# Changing an antibody Fv against MntR

The target is the manganese transport regulator MntR from Eubacteriales, possibly a single domain of it.

Target sequence: MKIYALGADYLEAVLVLQKKKGMVRSVDLARHMGFSKPSISHAVGVLKNGGFLTVDEDGYLHLTEDEREVAEKIYEKYIESQG

Starting Fv, with VH and VL each numbered sequentially: VH: EVQLQESGPSLVKPSQTLSLTCSVTGDSISIDRWNWIRKFPGNKLEYMGYISSSGNTYYSPSLKSRISITRDTSKNQHYLQLNSVTSEDTATYYCASIGRYEFRILDYWGQGTTLTVSS VL: DIVMTQSHKFMSTSVGHRVSITCKASQDILNFLAWYQQKPGQSPKLLIYWASNRHTGVPDRFTGSGSGTDFTLTISNVQSEDLADYFCQQSSGKPSTFGGGTKLEIK

Predicted starting complex, target first:
């Protein structure tokens, strides 16, 4: 099975899990999306270097302040689609 | 419908500061990040920076010492200032913004304004 | 900076034919790749976002593909109005960067 990494899907997943669980690690993201740990680790690295998220000293993922405002608008669309 | 329009001088002398305005009409609450991009005579596009709805700024490293992006939310206007210009700053300048629901996608663009730096 | 390379500055085709425009990133950008069309005298217009998603109103003859470092914009059944510059843009890293453009000419 080939799994393609979709950058925006990763960010939406982080946002959804953060709203549901409060604190999100790479393993939570891997379970939620059904991707391998190496794929998630690579994607998180790309997103961190790109200024989308940070990883704190306990391994938790956080959207950067720059991206938070846009992410909240994306989350609102996601909630509307869930009906 | 949201529309963006650049305005400002078409000619600036070397060593002066260029100042451009981006005016937004329509429903601006659904868009974010007010970006400036320029296109050089050789057809090369360069990303310059942005200001967000919350006032956060980002400036490309190559321009960081010379660029300032500000806003006036009451006028729905955003401003580009570039100091100490040279003939290499001759370009068409665009403002552009991120549409709702998408990260870092520039789906609203102004018409562009051409600025020449010449003696 | 992430370098985006469009290896062909010019491409020529005929109405009804298929053309593919390529874009290569200097590092993995996932699917954070957009394609823009710029017709003479106009501003850029978003065609494709996230490598493969057509923006609203874009004809289905425009198809984006690829991920990671290698990306392609394919125009099927080319029309005379497709005469334009086509640019790719990565938004994975800061600063965002553009390819050098590919000018499509219609015979």
């Amino acid at each position: 099975m080939k799994i393609y990494a979709l950058g925006a899907d990763y960010l939406e997943a982080v946002l959804v899990l953060q709203k549901k669980k409060g604190m999100v690690r790479s393993v939570d993201l891997a379970r939620h999306m059904g991707f391998s740990k190496p794929s998630i680790s690579h994607a998180v690295g790309v997103l961190k270097n790109g200024g989308f998220l940070t990883v704190d000293e306990d391994g938790y993922l956080h959207l950067t302040e720059d991206e938070r405002e846009v992410a909240e608008k994306i989350y609102e669309k996601y909630i509307e689609s869930q009906g | 419908e949201v529309q963006l329009q650049e305005s400002g001088p078409s000619l600036v002398k070397p060593s002066q500061t260029l100042s451009l305005t981006c005016s937004v009409t329509g429903d601006s609450i659904s868009i974010d990040r007010w970006n400036w991009i320029r296109k050089f005579p050789g057809n090369k596009l360069e990303y310059m920076g942005y200001i967000s709805s919350s006032g956060n700024t980002y400036y490309s490293p190559s321009l960081k010492s010379r660029i300032s992006i500000t806003r006036d939310t009451s006028k729905n206007q955003h401003y580009l200032q570039l100091n100490s210009v040279t003939s290499e700053d001759t370009a068409t300048y665009y403002c552009a913004s991120i549409g709702r629901y998408e990260f870092r996608i520039l789906d609203y663009w102004g018409q562009g304004t051409t600025l020449t730096v010449s003696s | 900076d992430i370098v985006m390379t469009q290896s062909h500055k010019f491409m020529s085709t005929s109405v009804g034919h298929r053309v593919s425009i390529t874009c290569k990133a200097s590092q993995d950008i996932l699917n954070f790749l957009a394609w823009y069309q710029q017709k003479p005298g106009q501003s850029p217009k978003l065609l494709i976002y996230w490598a493969s998603n057509r923006h609203t109103g874009v004809p289905d003859r425009f198809t984006g593909s690829g991920s990671g470092t290698d990306f392609t914009l394919t125009i099927s059944n080319v029309q005379s109005e497709d005469l334009a510059d086509y640019f790719c843009q990565q938004s994975s890293g800061k600063p965002s960067t553009f390819g050098g453009g590919t000018k499509l000419e219609i015979k």

Every structure and binding outcome here comes from prediction, and none from measurement.

## Round 1: VH Ser53Tyr, VL Lys94Glu

The starting Fv is our template. VH Ser53 grazes target Glu69, and VL Lys94 in CDR-L3 grazes target Gly50, Asp66 and Glu67. With both changes, the predicted binding likely ranks far below the template's. No reliable pose emerges, perhaps because the new glutamate faces two acids.

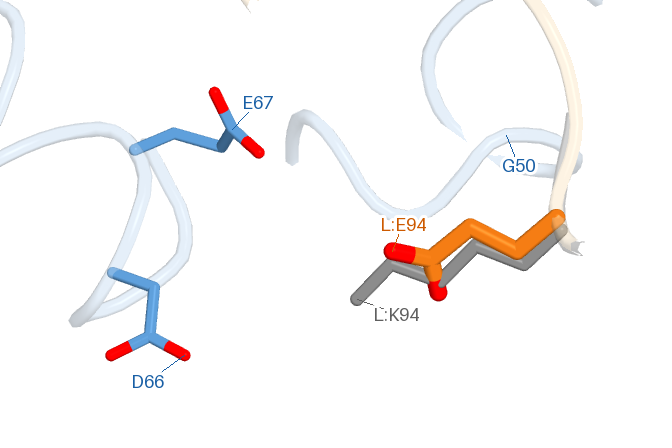
VL Lys94Glu near target Gly50, Asp66 and Glu67, with the old side chain gray, the new one orange and the target blue. Throughout, dashed lines are the polar contacts of just the one model drawn; only those that persist from model to model count as bonds in the text.

## Round 2: VH Ser54Asp, VL Asn31Val

VH Ser54 makes a backbone hydrogen bond to target Glu69, and VL Asn31 bonds to target Gly7's backbone. The modelled variant may well bind much less avidly, and its placement is uncertain. Aspartate could repel Glu69, and valine's side chain cannot hydrogen-bond.

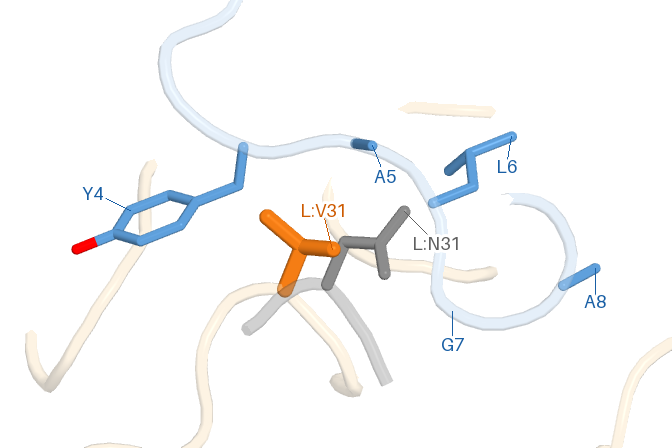
VL Asn31Val beside target residues Tyr4 to Ala8.

## Round 3: VH Ile29Gln, VL Ser92Lys

VH Ile29 brushes target Lys73, while VL Ser92 brushes target Val46, Gly50 and Phe52. The prediction flags this pair as probably far looser than the template. There is no dependable pose, but a long, charged lysine may suit that nonpolar patch poorly.

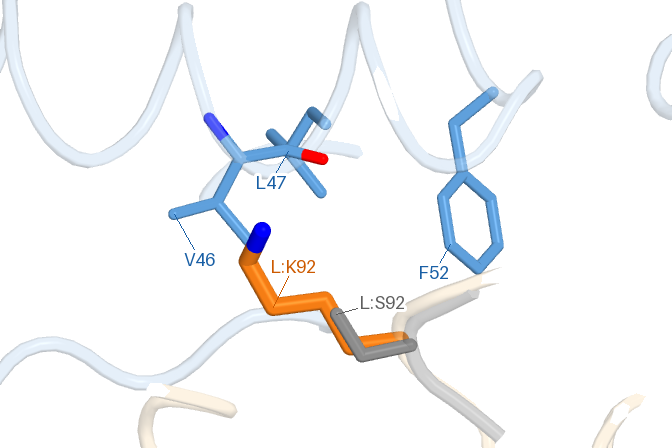
VL Ser92Lys, laid onto the template's pose, with target Val46, Leu47 and Phe52.

## Round 4: VH Ser53Tyr, VL Lys94Arg

We return to VH Ser53, near target Glu69, and VL Lys94, near target Asp66 and Glu67. In predicted binding, this variant likely ranks alongside the template, which stays. Both new side chains touch the target only lightly. Since only position 94 differs from round 1, glutamate there accounts for that loss, plausibly through its charge.

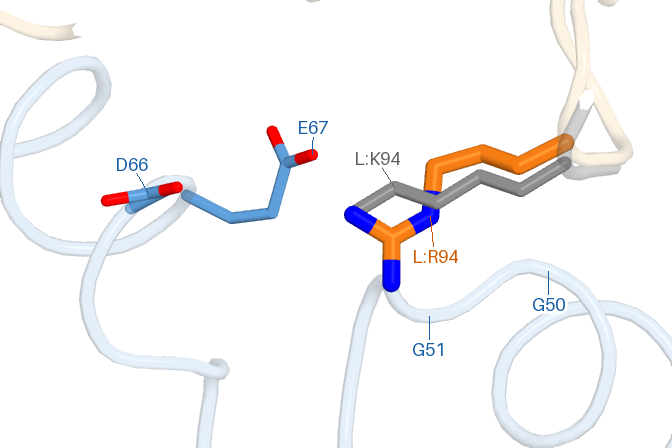
VL Lys94Arg with target Gly50, Gly51, Asp66 and Glu67.

## Round 5: VH Ser53Arg, VL Asp28Arg

VH Ser53 skims target Glu69, and VL Asp28 in CDR-L1 hydrogen-bonds to and rests against target His42. Binding may well be far less avid, the prediction suggests, and no convincing complex forms. Arginine may be a poor partner for the histidine, though either change could be responsible.

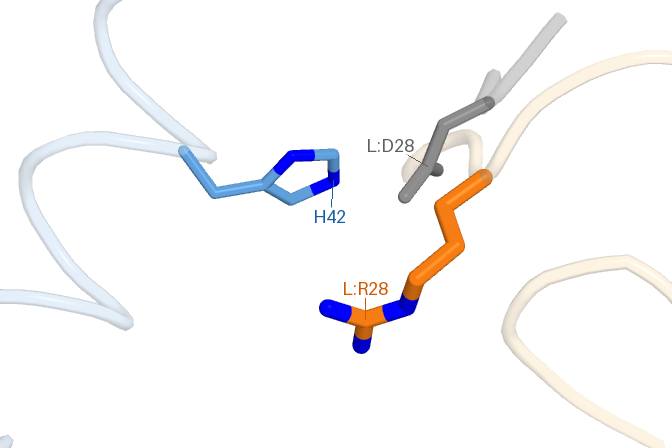
VL Asp28Arg beside target His42.

## Round 6: VH Ser54Gly, VL Ser92Asn

VH Ser54 bonds to target Glu69, and VL Ser92 lies at the edge of target Val46. The modelled pair is probably looser than the template. VL Asn92 gains a hydrogen bond to Val46's backbone, but VH Gly54 loses steady contact and VH Asp32 leaves target Val70. The losses apparently outweigh the gain.

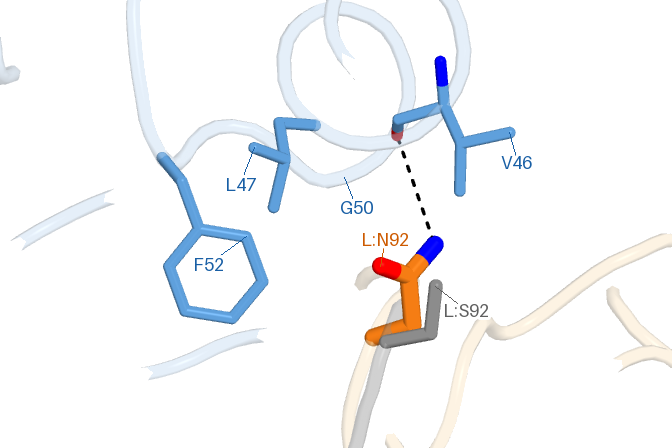
VL Ser92Asn with target Val46, Leu47, Gly50 and Phe52.

## Round 7: VH Arg104Tyr, VL Asp28Pro

VH Arg104 in CDR-H3 does three jobs on the target: it bonds to Gly50's backbone, lies against Phe52 and forms a salt bridge with Glu67. VL Asp28 holds target His42. Predicted binding likely ranks far below the template's, without a trustworthy pose. Tyrosine cannot form the salt bridge, nor proline the side-chain hydrogen bond.

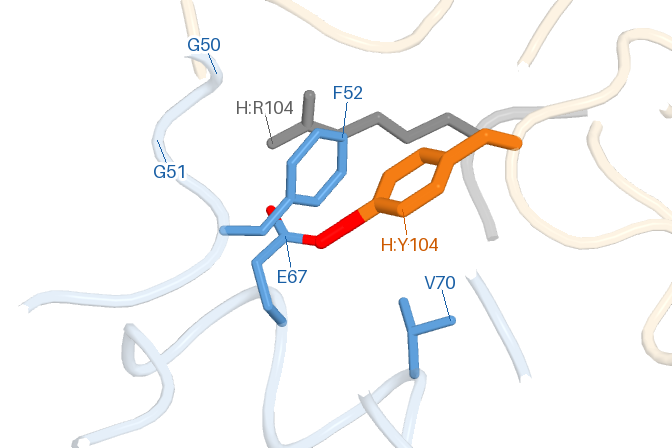
VH Arg104Tyr with target Gly50, Gly51, Phe52, Glu67 and Val70.

## Round 8: VH Arg104Ser, VL Ser92Thr

VH Arg104 spans target Gly50, Phe52 and Glu67, and VL Ser92 just reaches the first two. This variant may well bind much less avidly by prediction, and it finds no settled pose. Threonine is a modest change, so suspicion falls on losing arginine's reach and charge.

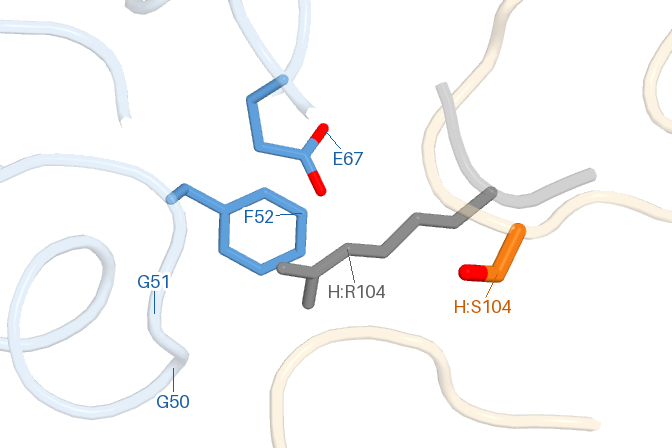
VH Arg104Ser with target Gly50, Gly51, Phe52 and Glu67.

## Round 9: VH Asp32Lys, VL Asp28Asn

VH Asp32 pairs with target Lys73 and rests on Val70, close to the like-charged Glu69. VL Asp28 contacts target His42. The prediction marks the variant as probably looser. VL Asn28 keeps the hydrogen bond but not the packing, and VH Lys32 makes no stable contact. Losing the salt bridge plausibly contributes.

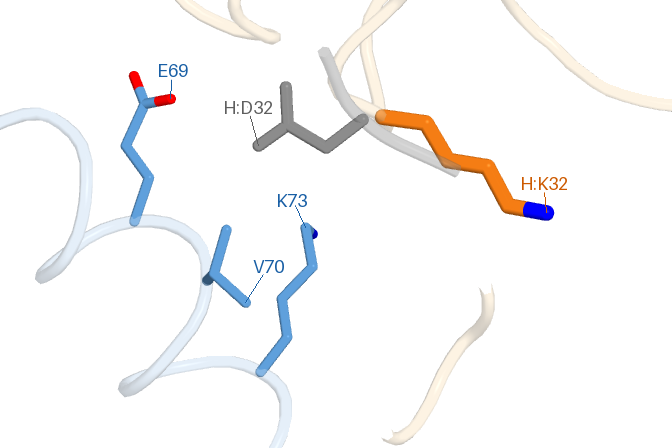
VH Asp32Lys with target Glu69, Val70 and Lys73.

## Round 10: VH Ile31Gln, VH Tyr101Arg

VH Ile31 makes a backbone hydrogen bond to target Lys73, and VH Tyr101 in CDR-H3 leans on target Lys77. In predicted binding, the variant likely ranks above the template, and it becomes the new one. VH Gln31 hydrogen-bonds to Lys73, VH Tyr50 settles against target Asp66, and VH Asp32 moves off target Glu69 and Val70. VH Arg101 sits near the like-charged Lys77, so its contacts do not explain the gain.

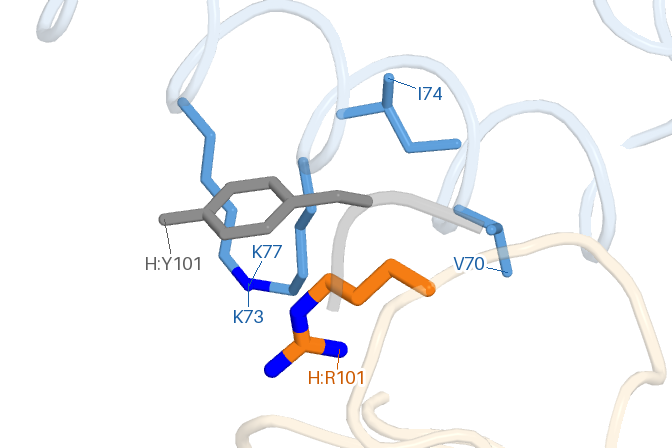
VH Tyr101Arg with target Val70, Lys73, Ile74 and Lys77.

## Round 11: VH Ser53Gly, VH Gly99Ser

In this template, VH Ser53 hydrogen-bonds to target Glu69, and VH Gly99 grazes target Lys77. The modelled variant may well bind less avidly. VH Gly53 loses the bond and VH Ser99 finds no steady partner. Either that lost bond or altered loop flexibility could matter.

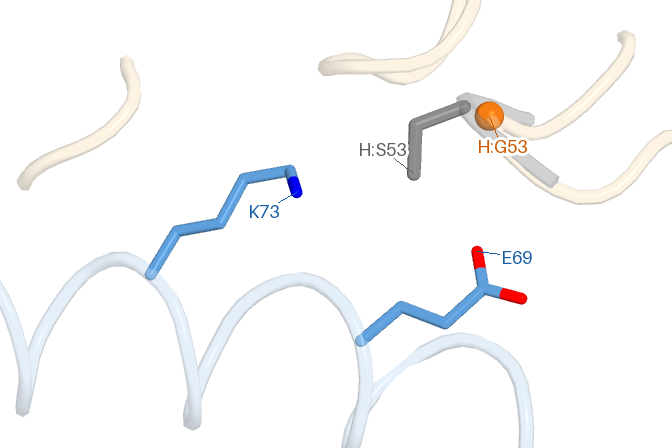
VH Ser53Gly with target Glu69 and Lys73.

## Round 12: VH Arg101Asp, VL Lys94Arg

VH Arg101 faces target Lys77, while VL Lys94 brushes target Gly50 and Glu67. The prediction flags this pair as probably tighter, and both changes enter the template. VH Asp101 nestles against target Lys73 and Lys77, forming a salt bridge with the latter. VL Arg94 merely grazes Gly50, so turning repulsion into attraction at 101 is the likelier reason.

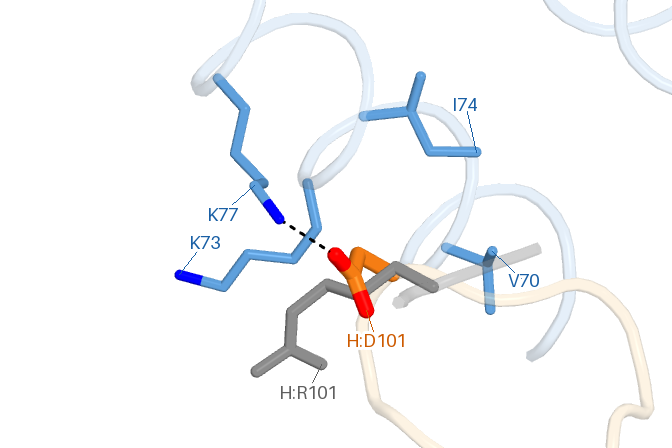
VH Arg101Asp with target Val70, Lys73, Ile74 and Lys77.

## Round 13: VH Ser53Tyr, VH Ile98Thr

Neither VH Ser53 nor VH Ile98 now touches the target consistently. With these changes, predicted binding likely ranks above the template's, and both are carried forward. The new residues make no steady contact either, but VH Asn56 gains packing on target Asp66, and VL Arg94 gains a salt bridge with target Glu67. The effect may be indirect, through loop positioning.

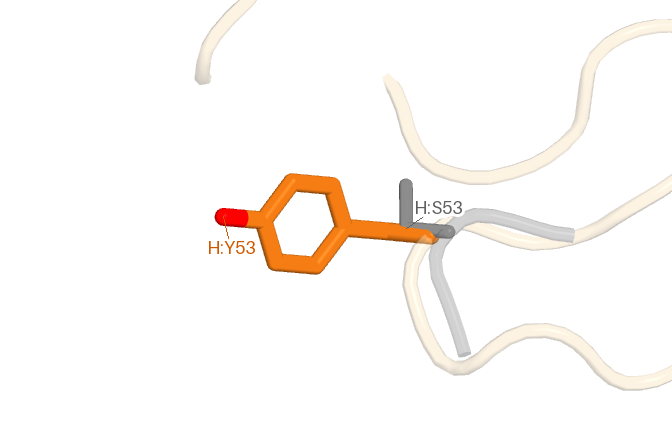
VH Ser53Tyr, with no target residue near enough to draw.

## Round 14: VH Glu102Thr, VL Arg94Glu

VH Glu102 skims target Val70, and VL Arg94 pairs with target Glu67. The modelled variant may well bind less avidly. VH Thr102 still skims Val70, but VL Glu94 loses contact, and VH Tyr50 and Asn56 lose their hydrogen bonds to target Asp66. As in round 1, an acid seems ill suited to this acidic patch.

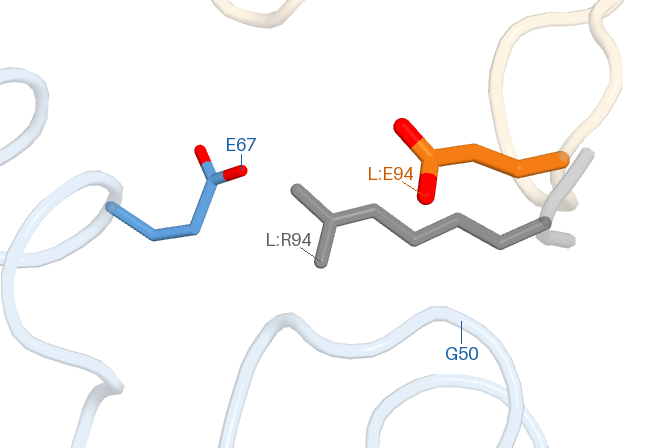
VL Arg94Glu with target Gly50 and Glu67.

## Round 15: VH Asp32Gln, VH Asp101Leu

VH Asp32 lies near target Glu69, and VH Asp101 holds target Lys77 by a salt bridge. The computed verdict is probably far looser. VH Gln32 only grazes target Val70, while VH Leu101 lies against target Lys73, Ile74 and Lys77. Extra nonpolar contact apparently cannot replace the charge pair.

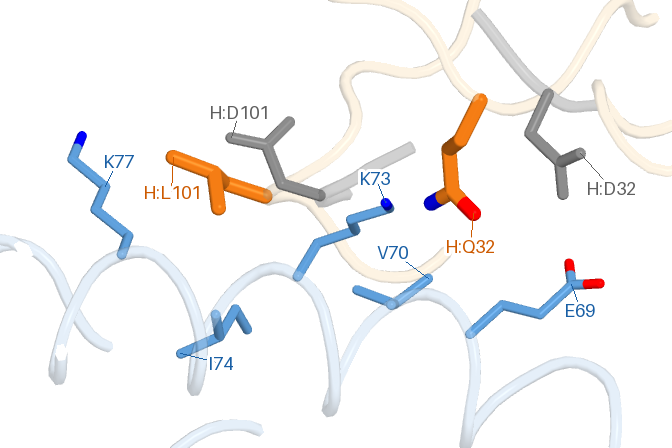
VH Asp101Leu and Asp32Gln with target Glu69, Val70, Lys73, Ile74 and Lys77.

## Round 16: VH Asp101Pro, VL Leu30Tyr

VH Asp101 engages target Lys73 and Lys77, and VL Leu30 sits on target Gly7, Val46 and Leu47. Predicted binding likely ranks far below the template's, with no credible pose. Proline removes the charge and constrains the loop, while tyrosine may crowd leucine's site.

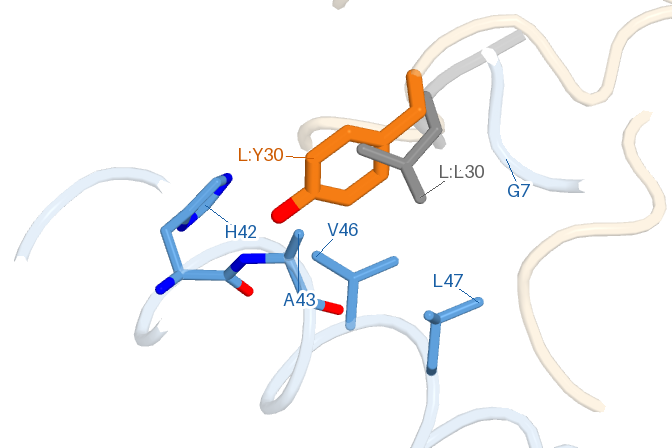
VL Leu30Tyr, laid onto the template's pose, with target Gly7, His42, Ala43, Val46 and Leu47.

## Round 17: VH Asn56Lys, VH Asp101Lys

VH Asn56 bonds to and rests on target Asp66, and VH Asp101 pairs with target Lys77. The variant may well bind far less avidly in the model. VH Lys56 only brushes target Glu65 and Asp66, and VH Lys101 only target Ile74. New CDR-H2 contacts with target Glu69 seem unable to offset the two lost interactions.

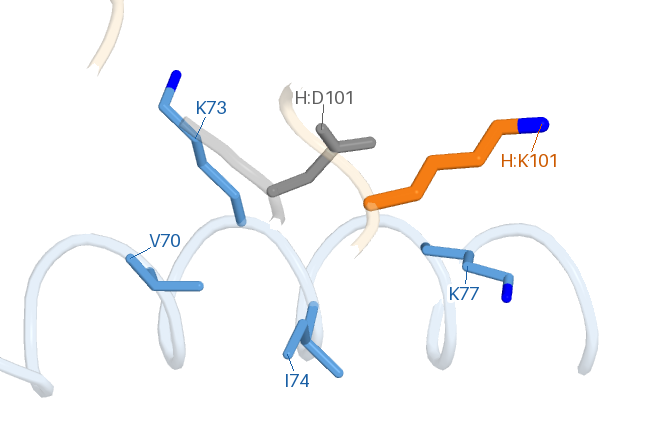
VH Asp101Lys with target Val70, Lys73, Ile74 and Lys77.

## Round 18: VH Asp101Tyr, VL Leu30Val

VH Asp101 contacts target Lys73 and Lys77, while VL Leu30 covers target Gly7, Val46 and Leu47. The prediction flags this pair as probably much looser. VH Tyr101 adds contact with target Ile74 but forfeits the salt bridge, and the shorter VL Val30 retains only Val46. Both losses could contribute.

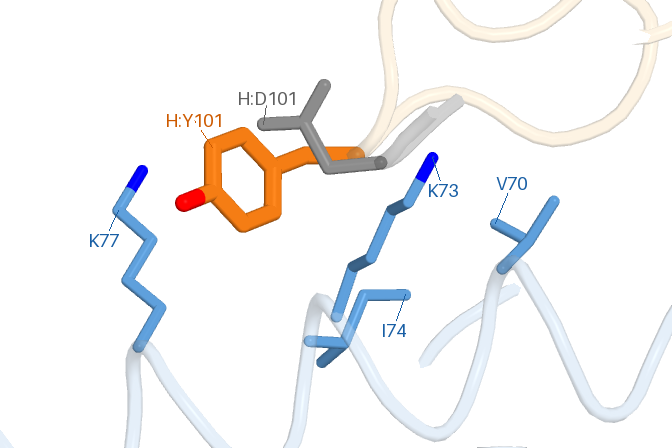
VH Asp101Tyr with target Val70, Lys73, Ile74 and Lys77.

## The resulting design

The best design is the template from round 13, carrying VH Ile31Gln, Ser53Tyr, Ile98Thr and Tyr101Asp with VL Lys94Arg. Its predicted binding is far better than the start's, and its interface is modelled with confidence.

Final sequence: VH: EVQLQESGPSLVKPSQTLSLTCSVTGDSISQDRWNWIRKFPGNKLEYMGYISYSGNTYYSPSLKSRISITRDTSKNQHYLQLNSVTSEDTATYYCASTGRDEFRILDYWGQGTTLTVSS VL: DIVMTQSHKFMSTSVGHRVSITCKASQDILNFLAWYQQKPGQSPKLLIYWASNRHTGVPDRFTGSGSGTDFTLTISNVQSEDLADYFCQQSSGRPSTFGGGTKLEIK

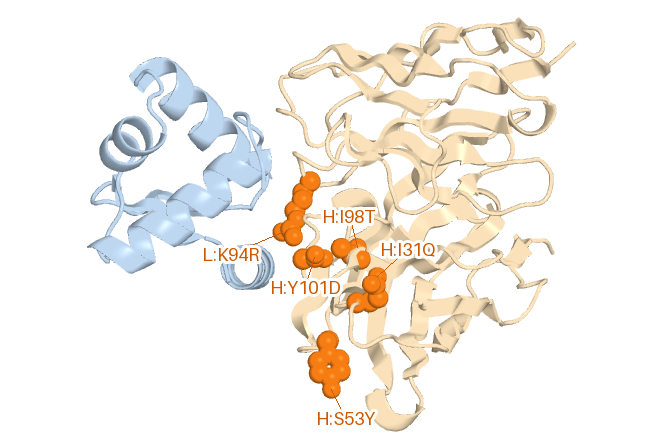
The final complex, with the target pale blue, the binder pale orange and side chains that differ from the start as orange spheres.

## What MntR wants from a binder

The predictions favor a nonpolar center. VH Phe103, never changed here, contacts target Ala8, Leu11, Phe52, Glu67, Val70, Ala71 and Ile74. Beside it, VL Leu30 and Phe32 cover target Gly7, Val46, Leu47 and Phe52, and VL Trp50 rests on target Ala8.

Around that center, they favor matched polar partners. Target Glu67 takes positive charges from VH Arg33, VH Arg104 and VL Arg94, while target Lys77 prefers the acid VH Asp101. Hydrogen bonds join VH Tyr50 and Asn56 to target Asp66, VL Asp28 to target His42, and VL Asn31 to target Gly7's backbone.

Because changes came in pairs, most individual effects remain inferences. Still, the predictions argue against glutamate at VL 94, replacing VH Arg104, resizing VL Leu30, and trading the salt bridge at VH 101 for more packing.